# Designing an antibody Fv against bacterial glucose 1-dehydrogenase 1

Target sequence: MKRLEGKTAIVTGAAQGLGEAIAIRLAKEGCAGVTLADLQTEKAQAVAQGIEAESPWCKTLVVKCDVTSEADVIEMVQRHLQAFGKLDIMVANAGILIAHDITEFPADQWKRW

Starting Fv, with each chain numbered sequentially: VH: QVQLVQSGAEVKKPGASVKVSCKASGYTFIGHNMHWVRQAPGQGLEWIGKIIPLRGDTHFNQKFEDRATLTVDRSTSTVYMELSSLRSEDTAVYYCAKQYEKAMDYWGQGTTVTVSS VL: DIQMTQSPSSLSASVGDRVTITCRTSGNTKWGVAWYQQKPGKAPKLLIYNADKLADAVPSRFSGSGSGTDYTLTISSLQPEDFATYYCQHGDQYTFTFGGGTKVEIK

Computed backbone of the complex, before any changes:
């Protein structure tokens, strides 16, 4: 059983760099769903396609999101819940969040990134 | 531990409405979708609809779209299902259930709704 | 919407038997199916999600398989507590559908 089997995650800044690497790793560790949020949606889509090819247990969702926009962040989370039914892991672009359970990441904290 | 506790049994006349509550505990309420499923006596499971507690958006089985309403009270971690214009065939046990992936991992105890003249 | 055809509608079996229940979908699924066990007067209990993932605390004699349009639940060695009704279920991001159920009865 993979460490993150059945978990779902949102990764912001996922189109390239550290965010891309984190999204790939979460899928390899068993995530059932990963949302790749970025302004660069074509690049994020390429990352998503690569994830599904390498980690076929993982479904992906690409969301255009300006993380400085509260409305965009709410829409991002809403779309994730629509697609996957739950949210377990949130990775903000201000650093790597180690918590894998949303109960350790209060709702007011996710609004600050 | 996850718990979904539903309101008690209801007896209604045809044409009335019923509102069933489902209080959730043991998990982050706004991070998980909630479903309603019913089961008429001797029959199978029938999906009614779901609600996304974050914003309250809903999706329904087309059969119920005109009569069912799902609402949420985030402050009490409670989801409500209201079914209007009741008919005798609406007699059933009504369940709430927490979403896990594309399945439902924890279920309420069920609420019996009896519609009789 | 995906339609689900579950078969058989009922079956009789003895303790120790290998039992197989099938669920056919009207179109290919992206999300696989889930399987539930229900005993009279009780809420359903999740057994399998995403076609072949065993839910927490479910005995290993339960397994799921399948892809595309054809899915199976297998009980490798039927136990007395396994006499129940079983349902398959599909969901996408909008709608969810249950199969008609399979009642497993003692022979």
């Amino acid at each position: 059983m993979k460490r993150l089997e059945g978990k779902t995650a949102i990764v912001t800044g996922a189109a390239q760099g550290l965010g891309e690497a984190i999204a790939i790793r979460l899928a390899k560790e068993g995530c059932a769903g990963v949302t790749l949020a970025d302004l660069q949606t074509e690049k994020a889509q390429a990352v998503a396609q690569g994830i599904e090819a390498e980690s076929p247990w993982c479904k992906t969702l690409v969301v255009k999101c300006d993380v400085t926009s509260e409305a965009d962040v709410i829409e991002m989370v809403q779309r994730h819940l629509q697609a996957f039914g739950k949210l377990d892991i949130m990775v903000a672009n201000a650093g790597i969040l180690i918590a894998h359970d949303i109960t350790e990441f209060p709702a007011d904290q996710w609004k600050r990134w | 531990q996850v718990q979904l506790v539903q309101s008690g049994a209801e007896v209604k006349k045809p044409g009335a409405s019923v509102k069933v509550s489902c209080k959730a505990s043991g998990y982050t309420f706004i991070g998980h979708n909630m479903h309603w499923v019913r089961q008429a006596p001797g029959q199978g499971l029938e999906w009614i609809g779901k609600i996304i507690p974050l914003r309250g958006d809903t999706h329904f089985n087309q059969k119920f779209e005109d009569r069912a309403t799902l609402t949420v009270d985030r402050s009490t971690s409670t989801v409500y299902m209201e079914l209007s214009s009741l008919r005798s065939e609406d007699t059933a046990v009504y369940y709430c259930a927490k979403q896990y992936e594309k399945a439902m991992d924890y279920w309420g105890q069920g609420t019996t709704v009896t519609v009789s003249s | 919407d995906i339609q689900m055809t579950q078969s058989p509608s009922s079956l009789s079996a003895s303790v120790g038997d290998r039992v197989t229940i099938t669920c056919r979908t009207s179109g290919n699924t992206k999300w696989g199916v889930a399987w539930y066990q229900q005993k009279p007067g009780k809420a359903p209990k999740l057994l399998i999600y995403n076609a072949d993932k065993l839910a927490d605390a479910v005995p290993s004699r339960f397994s799921g398989s399948g892809s595309g349009t054809d899915y199976t639940l297998t009980i490798s060695s039927l136990q007395p507590e396994d006499f129940a009704t079983y349902y398959c279920q599909h969901g996408d991001q909008y709608t969810f559908t249950f199969g008609g159920g399979t009642k497993v009865e003692i022979k």

All structures and binding effects described here are predicted by computation rather than measured in a laboratory.

## Along the target helix

How does the light Y94F candidate stack up against its parent, the starting design?

Prediction: Roughly level, so the parent stays. Light Y94, in CDR-L3, rests against Q82 on a target helix, and phenylalanine does the same. The swap removes only the hydroxyl, which appears to add little here.

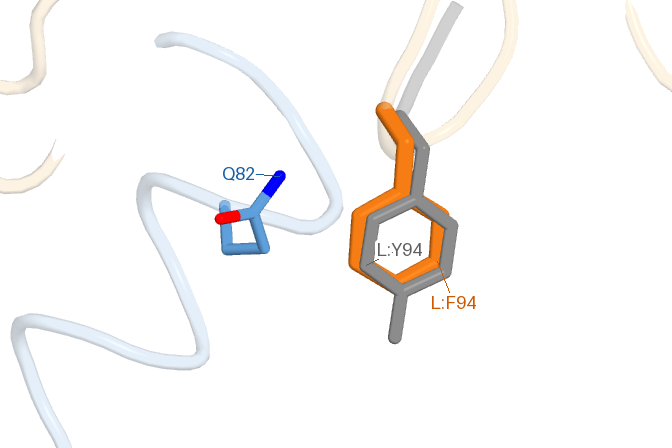
Light Y94F beside target Q82, with the old side chain gray, the new one orange and target residues blue. Only one of the repeated predictions is pictured each time, with dashes for its possible hydrogen bonds; the discussion ignores those that don't recur across predictions.

Does heavy L54S sacrifice binding strength?

Prediction: Yes, a great deal, and the swap is dropped. Heavy L54, in CDR-H2, lies across target V77, Q78 and L81. With serine, no reliable complex emerges. A small polar side chain probably cannot cover this largely hydrophobic face of the helix.

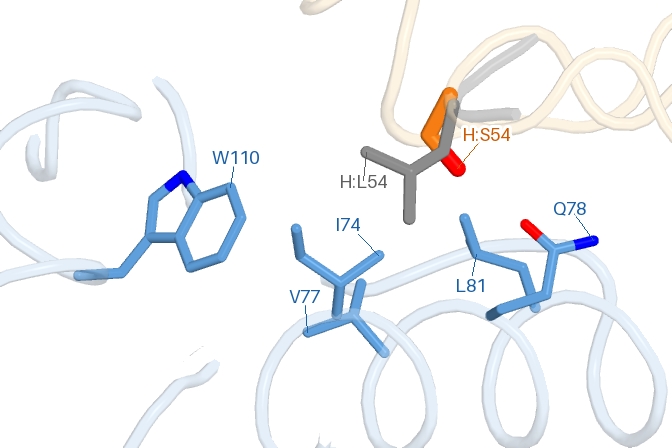
Heavy L54S laid onto the parent's pose, near target V77, Q78 and L81.

Is the light Y94D candidate a weaker or stronger partner for the target?

Prediction: Much weaker, it appears, and the parent stays. Aspartate replaces the ring against target Q82 with a short, charged group, and the binder's placement becomes uncertain. Since phenylalanine is tolerated, the position likely needs a broad, uncharged surface.

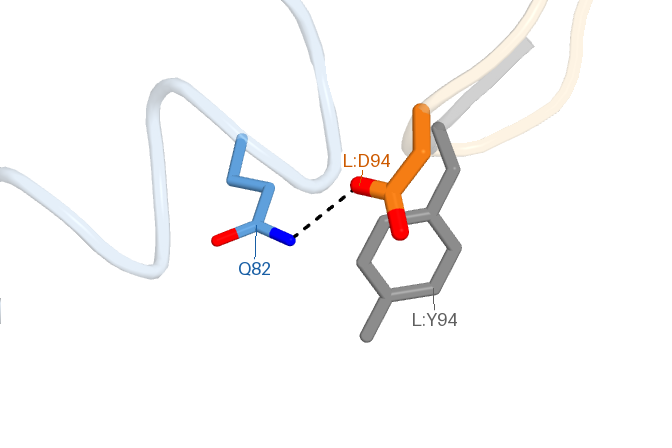
Light Y94D beside target Q82.

Can you tell me if light Q93T compromises binding?

Prediction: Yes, severely, so glutamine remains. Light Q93, also in CDR-L3, touches target A83 and forms a hydrogen bond with target Q82 that involves the backbone. The threonine candidate has no dependable binding geometry. Its shorter, beta-branched side chain may lack the reach or disturb the loop's shape.

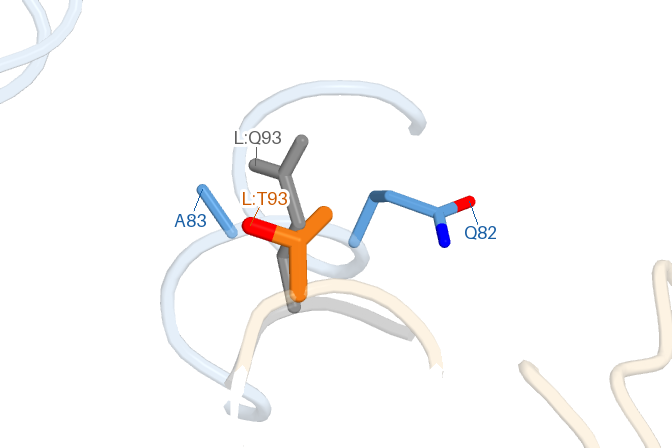
Light Q93T near target Q82 and A83.

## Around the target loops

How does the light K53D candidate compare with the parent on binding?

Prediction: Behind it, and the swap is set aside. Light K53, in CDR-L2, lies against E5 in a target loop. With aspartate, the complex cannot be placed with confidence. Putting a negative charge where a positive one faced glutamate plausibly causes repulsion.

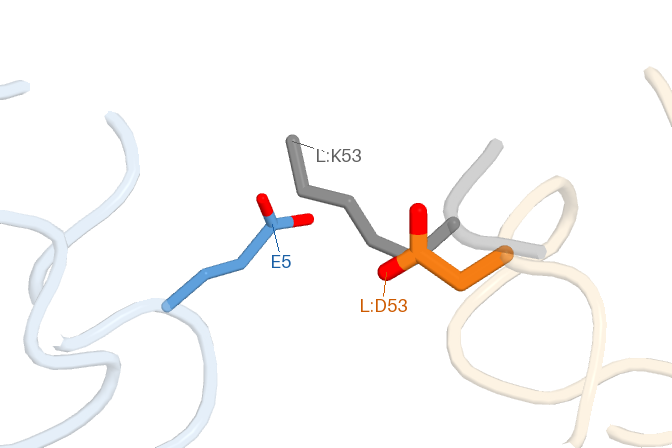
Light K53D beside target E5.

Does heavy Y100H cost binding strength?

Prediction: No, strength improves, and this candidate becomes the parent. Heavy Y100, in CDR-H3, contacts target G6 and K86, whereas histidine here contacts only K86. The smaller, more polar ring may fit better beside the lysine, though the contacts alone do not explain the gain.

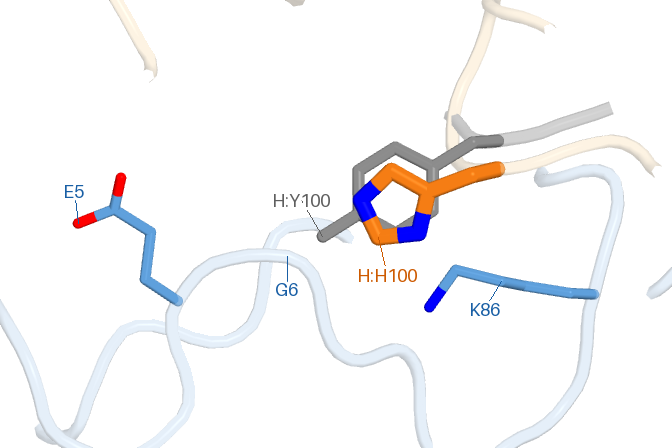
Heavy Y100H among target E5, G6 and K86.

Does heavy G31E make a weaker or stronger partner for the target?

Prediction: Weaker, it appears, so the parent stays. Heavy G31, in CDR-H1, forms a backbone-to-backbone hydrogen bond with target L87. Glutamate keeps that bond and adds contact with target I102. Elsewhere, light K53 gains a salt bridge to target E5, while heavy E101 loses touch with target A32. The cost of placing a charge among hydrophobic residues may outweigh the new contacts.

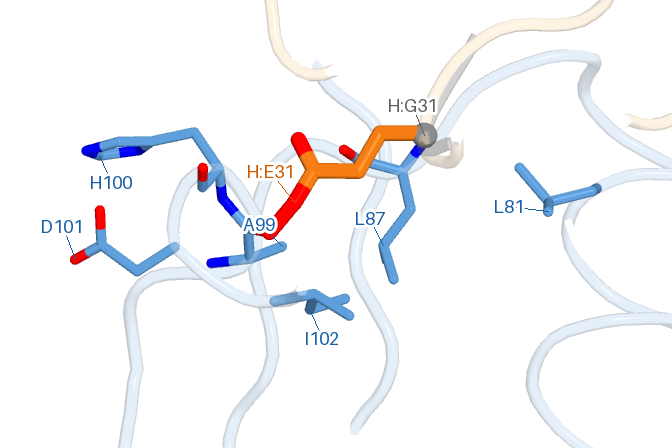
Heavy G31E near target L81, L87 and I102.

Would you say heavy H32L compromises binding?

Prediction: Yes, badly, and histidine stays. Heavy H32, in CDR-H1, sits against target K86, and the leucine candidate yields no trustworthy complex. A flat, polar ring may suit the lysine, or support its own loop, in a way that leucine cannot.

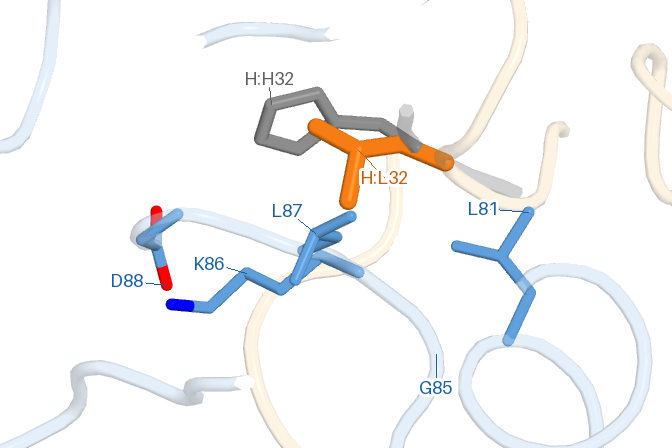
Heavy H32L laid onto the parent's pose, near target G85, K86 and L87.

## CDR-H1 and CDR-H2 across the helix and adjoining loop

How does the heavy L54M candidate measure up to the parent?

Prediction: Behind it, so leucine remains. Methionine keeps the contact with target V77 and reaches I74, but gives up Q78 and L81. Heavy R55 gains a hydrogen bond involving the backbone with target Q78, and light K53 gains a salt bridge to target E5, while heavy E101 loses target A32.

The setback is smaller than with serine, which suggests that hydrophobicity helps but that leucine's branched shape matters too.

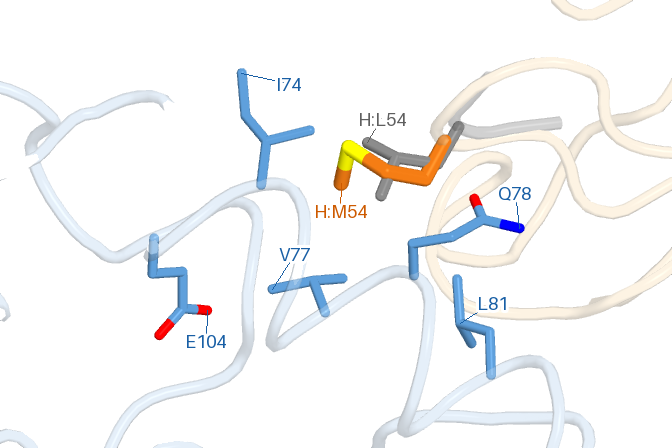
Heavy L54M near target I74, V77, Q78 and L81.

Does heavy G31F give up binding strength?

Prediction: No, strength improves greatly, and this candidate is the new parent, carrying heavy Y100H as well. Phenylalanine preserves glycine's backbone hydrogen bond with target L87 and adds packing against target V77, L87, T103 and F105.

The ring probably covers a hydrophobic patch that glycine leaves open. Glutamate also adds bulk here yet falls behind, so the side chain's nonpolar character seems to count.

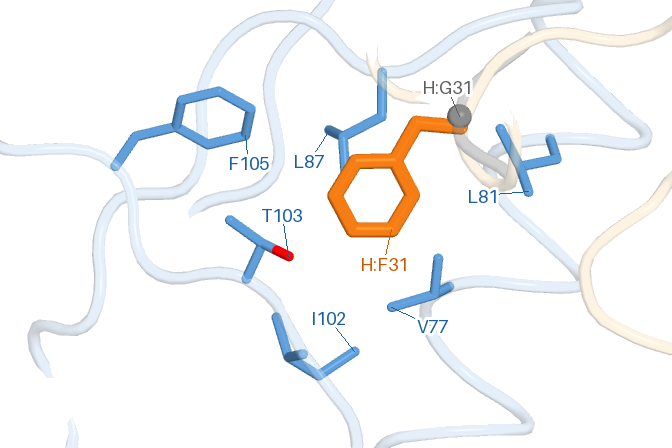
Heavy G31F among target V77, L87, T103 and F105.

Is the heavy I52V candidate a weaker or stronger partner than the parent?

Prediction: Far weaker, it appears, and the swap is dropped. In the parent, heavy I52 of CDR-H2 presses against target L81 and Q82. Valine, one carbon smaller, touches Q78 and L81 instead.

New contacts appear from heavy I30 and L54 to target W110, and from heavy F31 to target I102, but they do not compensate. The fit against the helix may have shifted, although the contacts do not fully explain so large a loss.

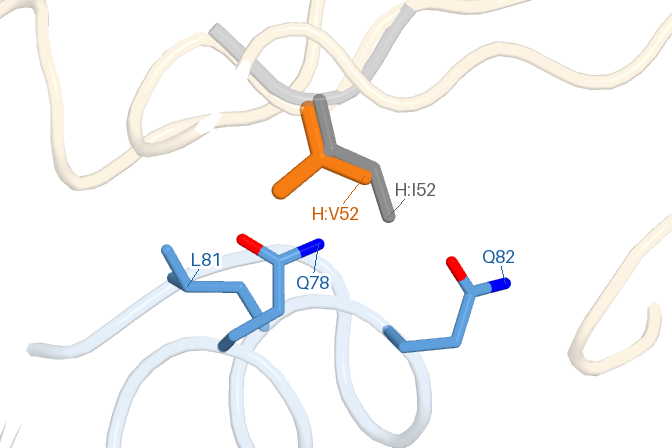
Heavy I52V near target Q78, L81 and Q82.

Can you tell me whether heavy I52T compromises binding?

Prediction: Yes, severely, and the parent stays. Threonine is about the size of valine and brings a hydroxyl to the spot where isoleucine meets target L81 and Q82. No reliable bound arrangement results. Both smaller residues fare poorly, suggesting that this position needs isoleucine's full nonpolar bulk.

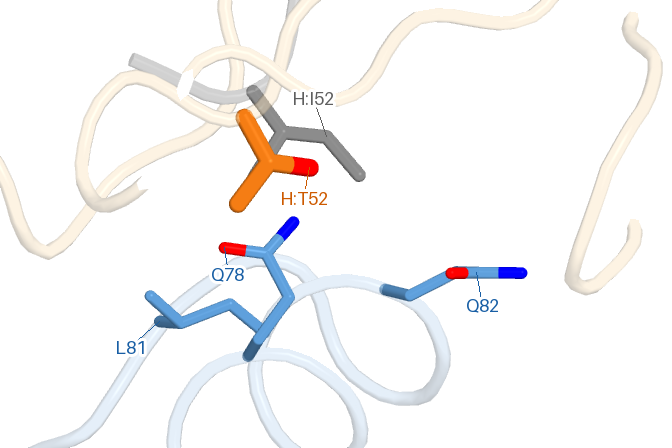
Heavy I52T near target Q78, L81 and Q82.

How does the heavy N33L candidate stack up against the parent?

Prediction: Behind it, so asparagine is kept. Heavy N33, in CDR-H1, hydrogen-bonds through its side chain to the backbone of target L81. It also touches target G85 and shares a backbone hydrogen bond with it.

Leucine retains both G85 interactions and lies against L81, while heavy I52 picks up target Q78. But leucine's side chain cannot hydrogen-bond, which likely leaves a backbone group near the end of the helix without its partner.

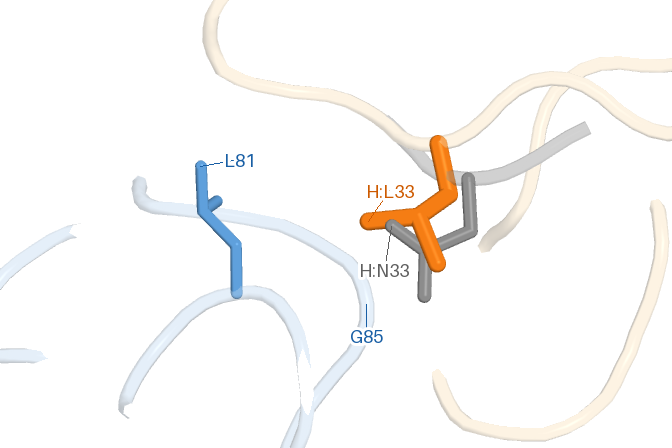
Heavy N33L beside target L81 and G85.

Does heavy L54K sacrifice binding strength?

Prediction: Yes, a large amount, and the parent stays. Lysine brings a charge to the site where leucine covers target V77, Q78 and L81, and the binding geometry becomes uncertain. Together with serine and methionine, this points to a preference for a branched hydrophobic side chain.

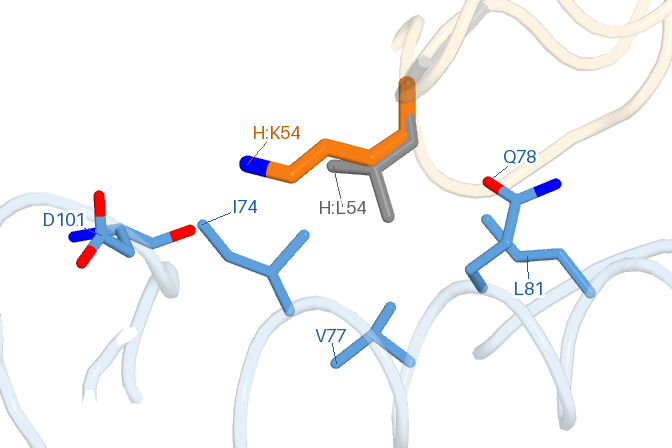
Heavy L54K laid onto the parent's pose, near target V77, Q78 and L81.

## CDR-H3 near target A32 and K86

Is the heavy E101L candidate a weaker or stronger partner for the target?

Prediction: Stronger, it appears, and the swap is kept. Heavy E101 touches target G6 and A32 and makes no salt bridge. Leucine keeps A32, trades G6 for K86, and forms a backbone-to-backbone hydrogen bond with target F84. Heavy H100 also gains a hydrogen bond to target K86, and heavy I52 gains contact with target Q78.

Replacing an unpaired charge with a nonpolar group may let CDR-H3 settle more closely against alanine and the hydrocarbon stem of lysine.

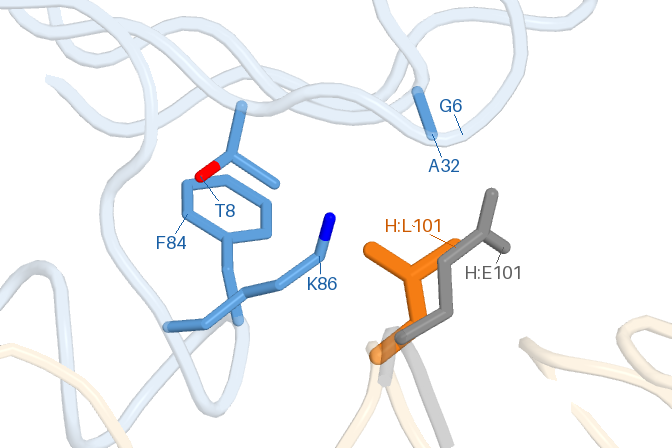
Heavy E101L near target G6, A32, F84 and K86.

## What this target wants from a binder

The best design carries heavy G31F, Y100H and E101L with an unchanged light chain. It is predicted to bind far better than the start, with a confidently modelled interface.

Final sequence: VH: QVQLVQSGAEVKKPGASVKVSCKASGYTFIFHNMHWVRQAPGQGLEWIGKIIPLRGDTHFNQKFEDRATLTVDRSTSTVYMELSSLRSEDTAVYYCAKQHLKAMDYWGQGTTVTVSS VL: DIQMTQSPSSLSASVGDRVTITCRTSGNTKWGVAWYQQKPGKAPKLLIYNADKLADAVPSRFSGSGSGTDYTLTISSLQPEDFATYYCQHGDQYTFTFGGGTKVEIK

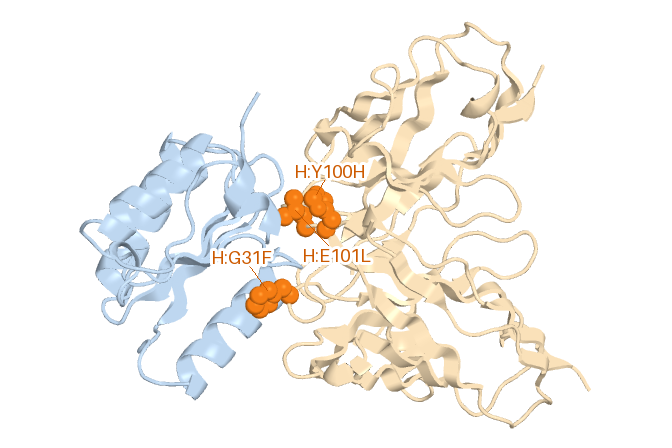
The whole final complex, with the target pale blue, the binder pale orange and the side chains at heavy F31, H100 and L101 as orange spheres.

The predictions favor close hydrophobic packing on the target's helix and the loop that follows it. Heavy 31 does best with an aromatic ring, which in the final complex lies against target V77 and L87. Heavy I52 and L54 cover target Q78 and L81, and even their conservative replacements lose ground. Heavy 101 favors leucine over glutamate beside target A32 and K86.

They also favor specific polar partners: asparagine at heavy 33 for the backbone of target L81, histidines at heavy 32 and 100 beside target K86, glutamine at light 93 near target Q82 and A83, and lysine at light 53 facing target E5. Light 94 accepts either tyrosine or phenylalanine against target Q82. Heavy R55 forms a salt bridge with target E75, and light W31 rests on target K59 and F84, but neither position is varied here.

The predictions argue against charges at heavy 31, heavy 54 and light 94, an acid facing target E5, smaller side chains at heavy 52 and 54, and leucine at heavy 32 or 33. Extra contacts alone are a poor guide, since several candidates gain them and are still predicted to bind more weakly.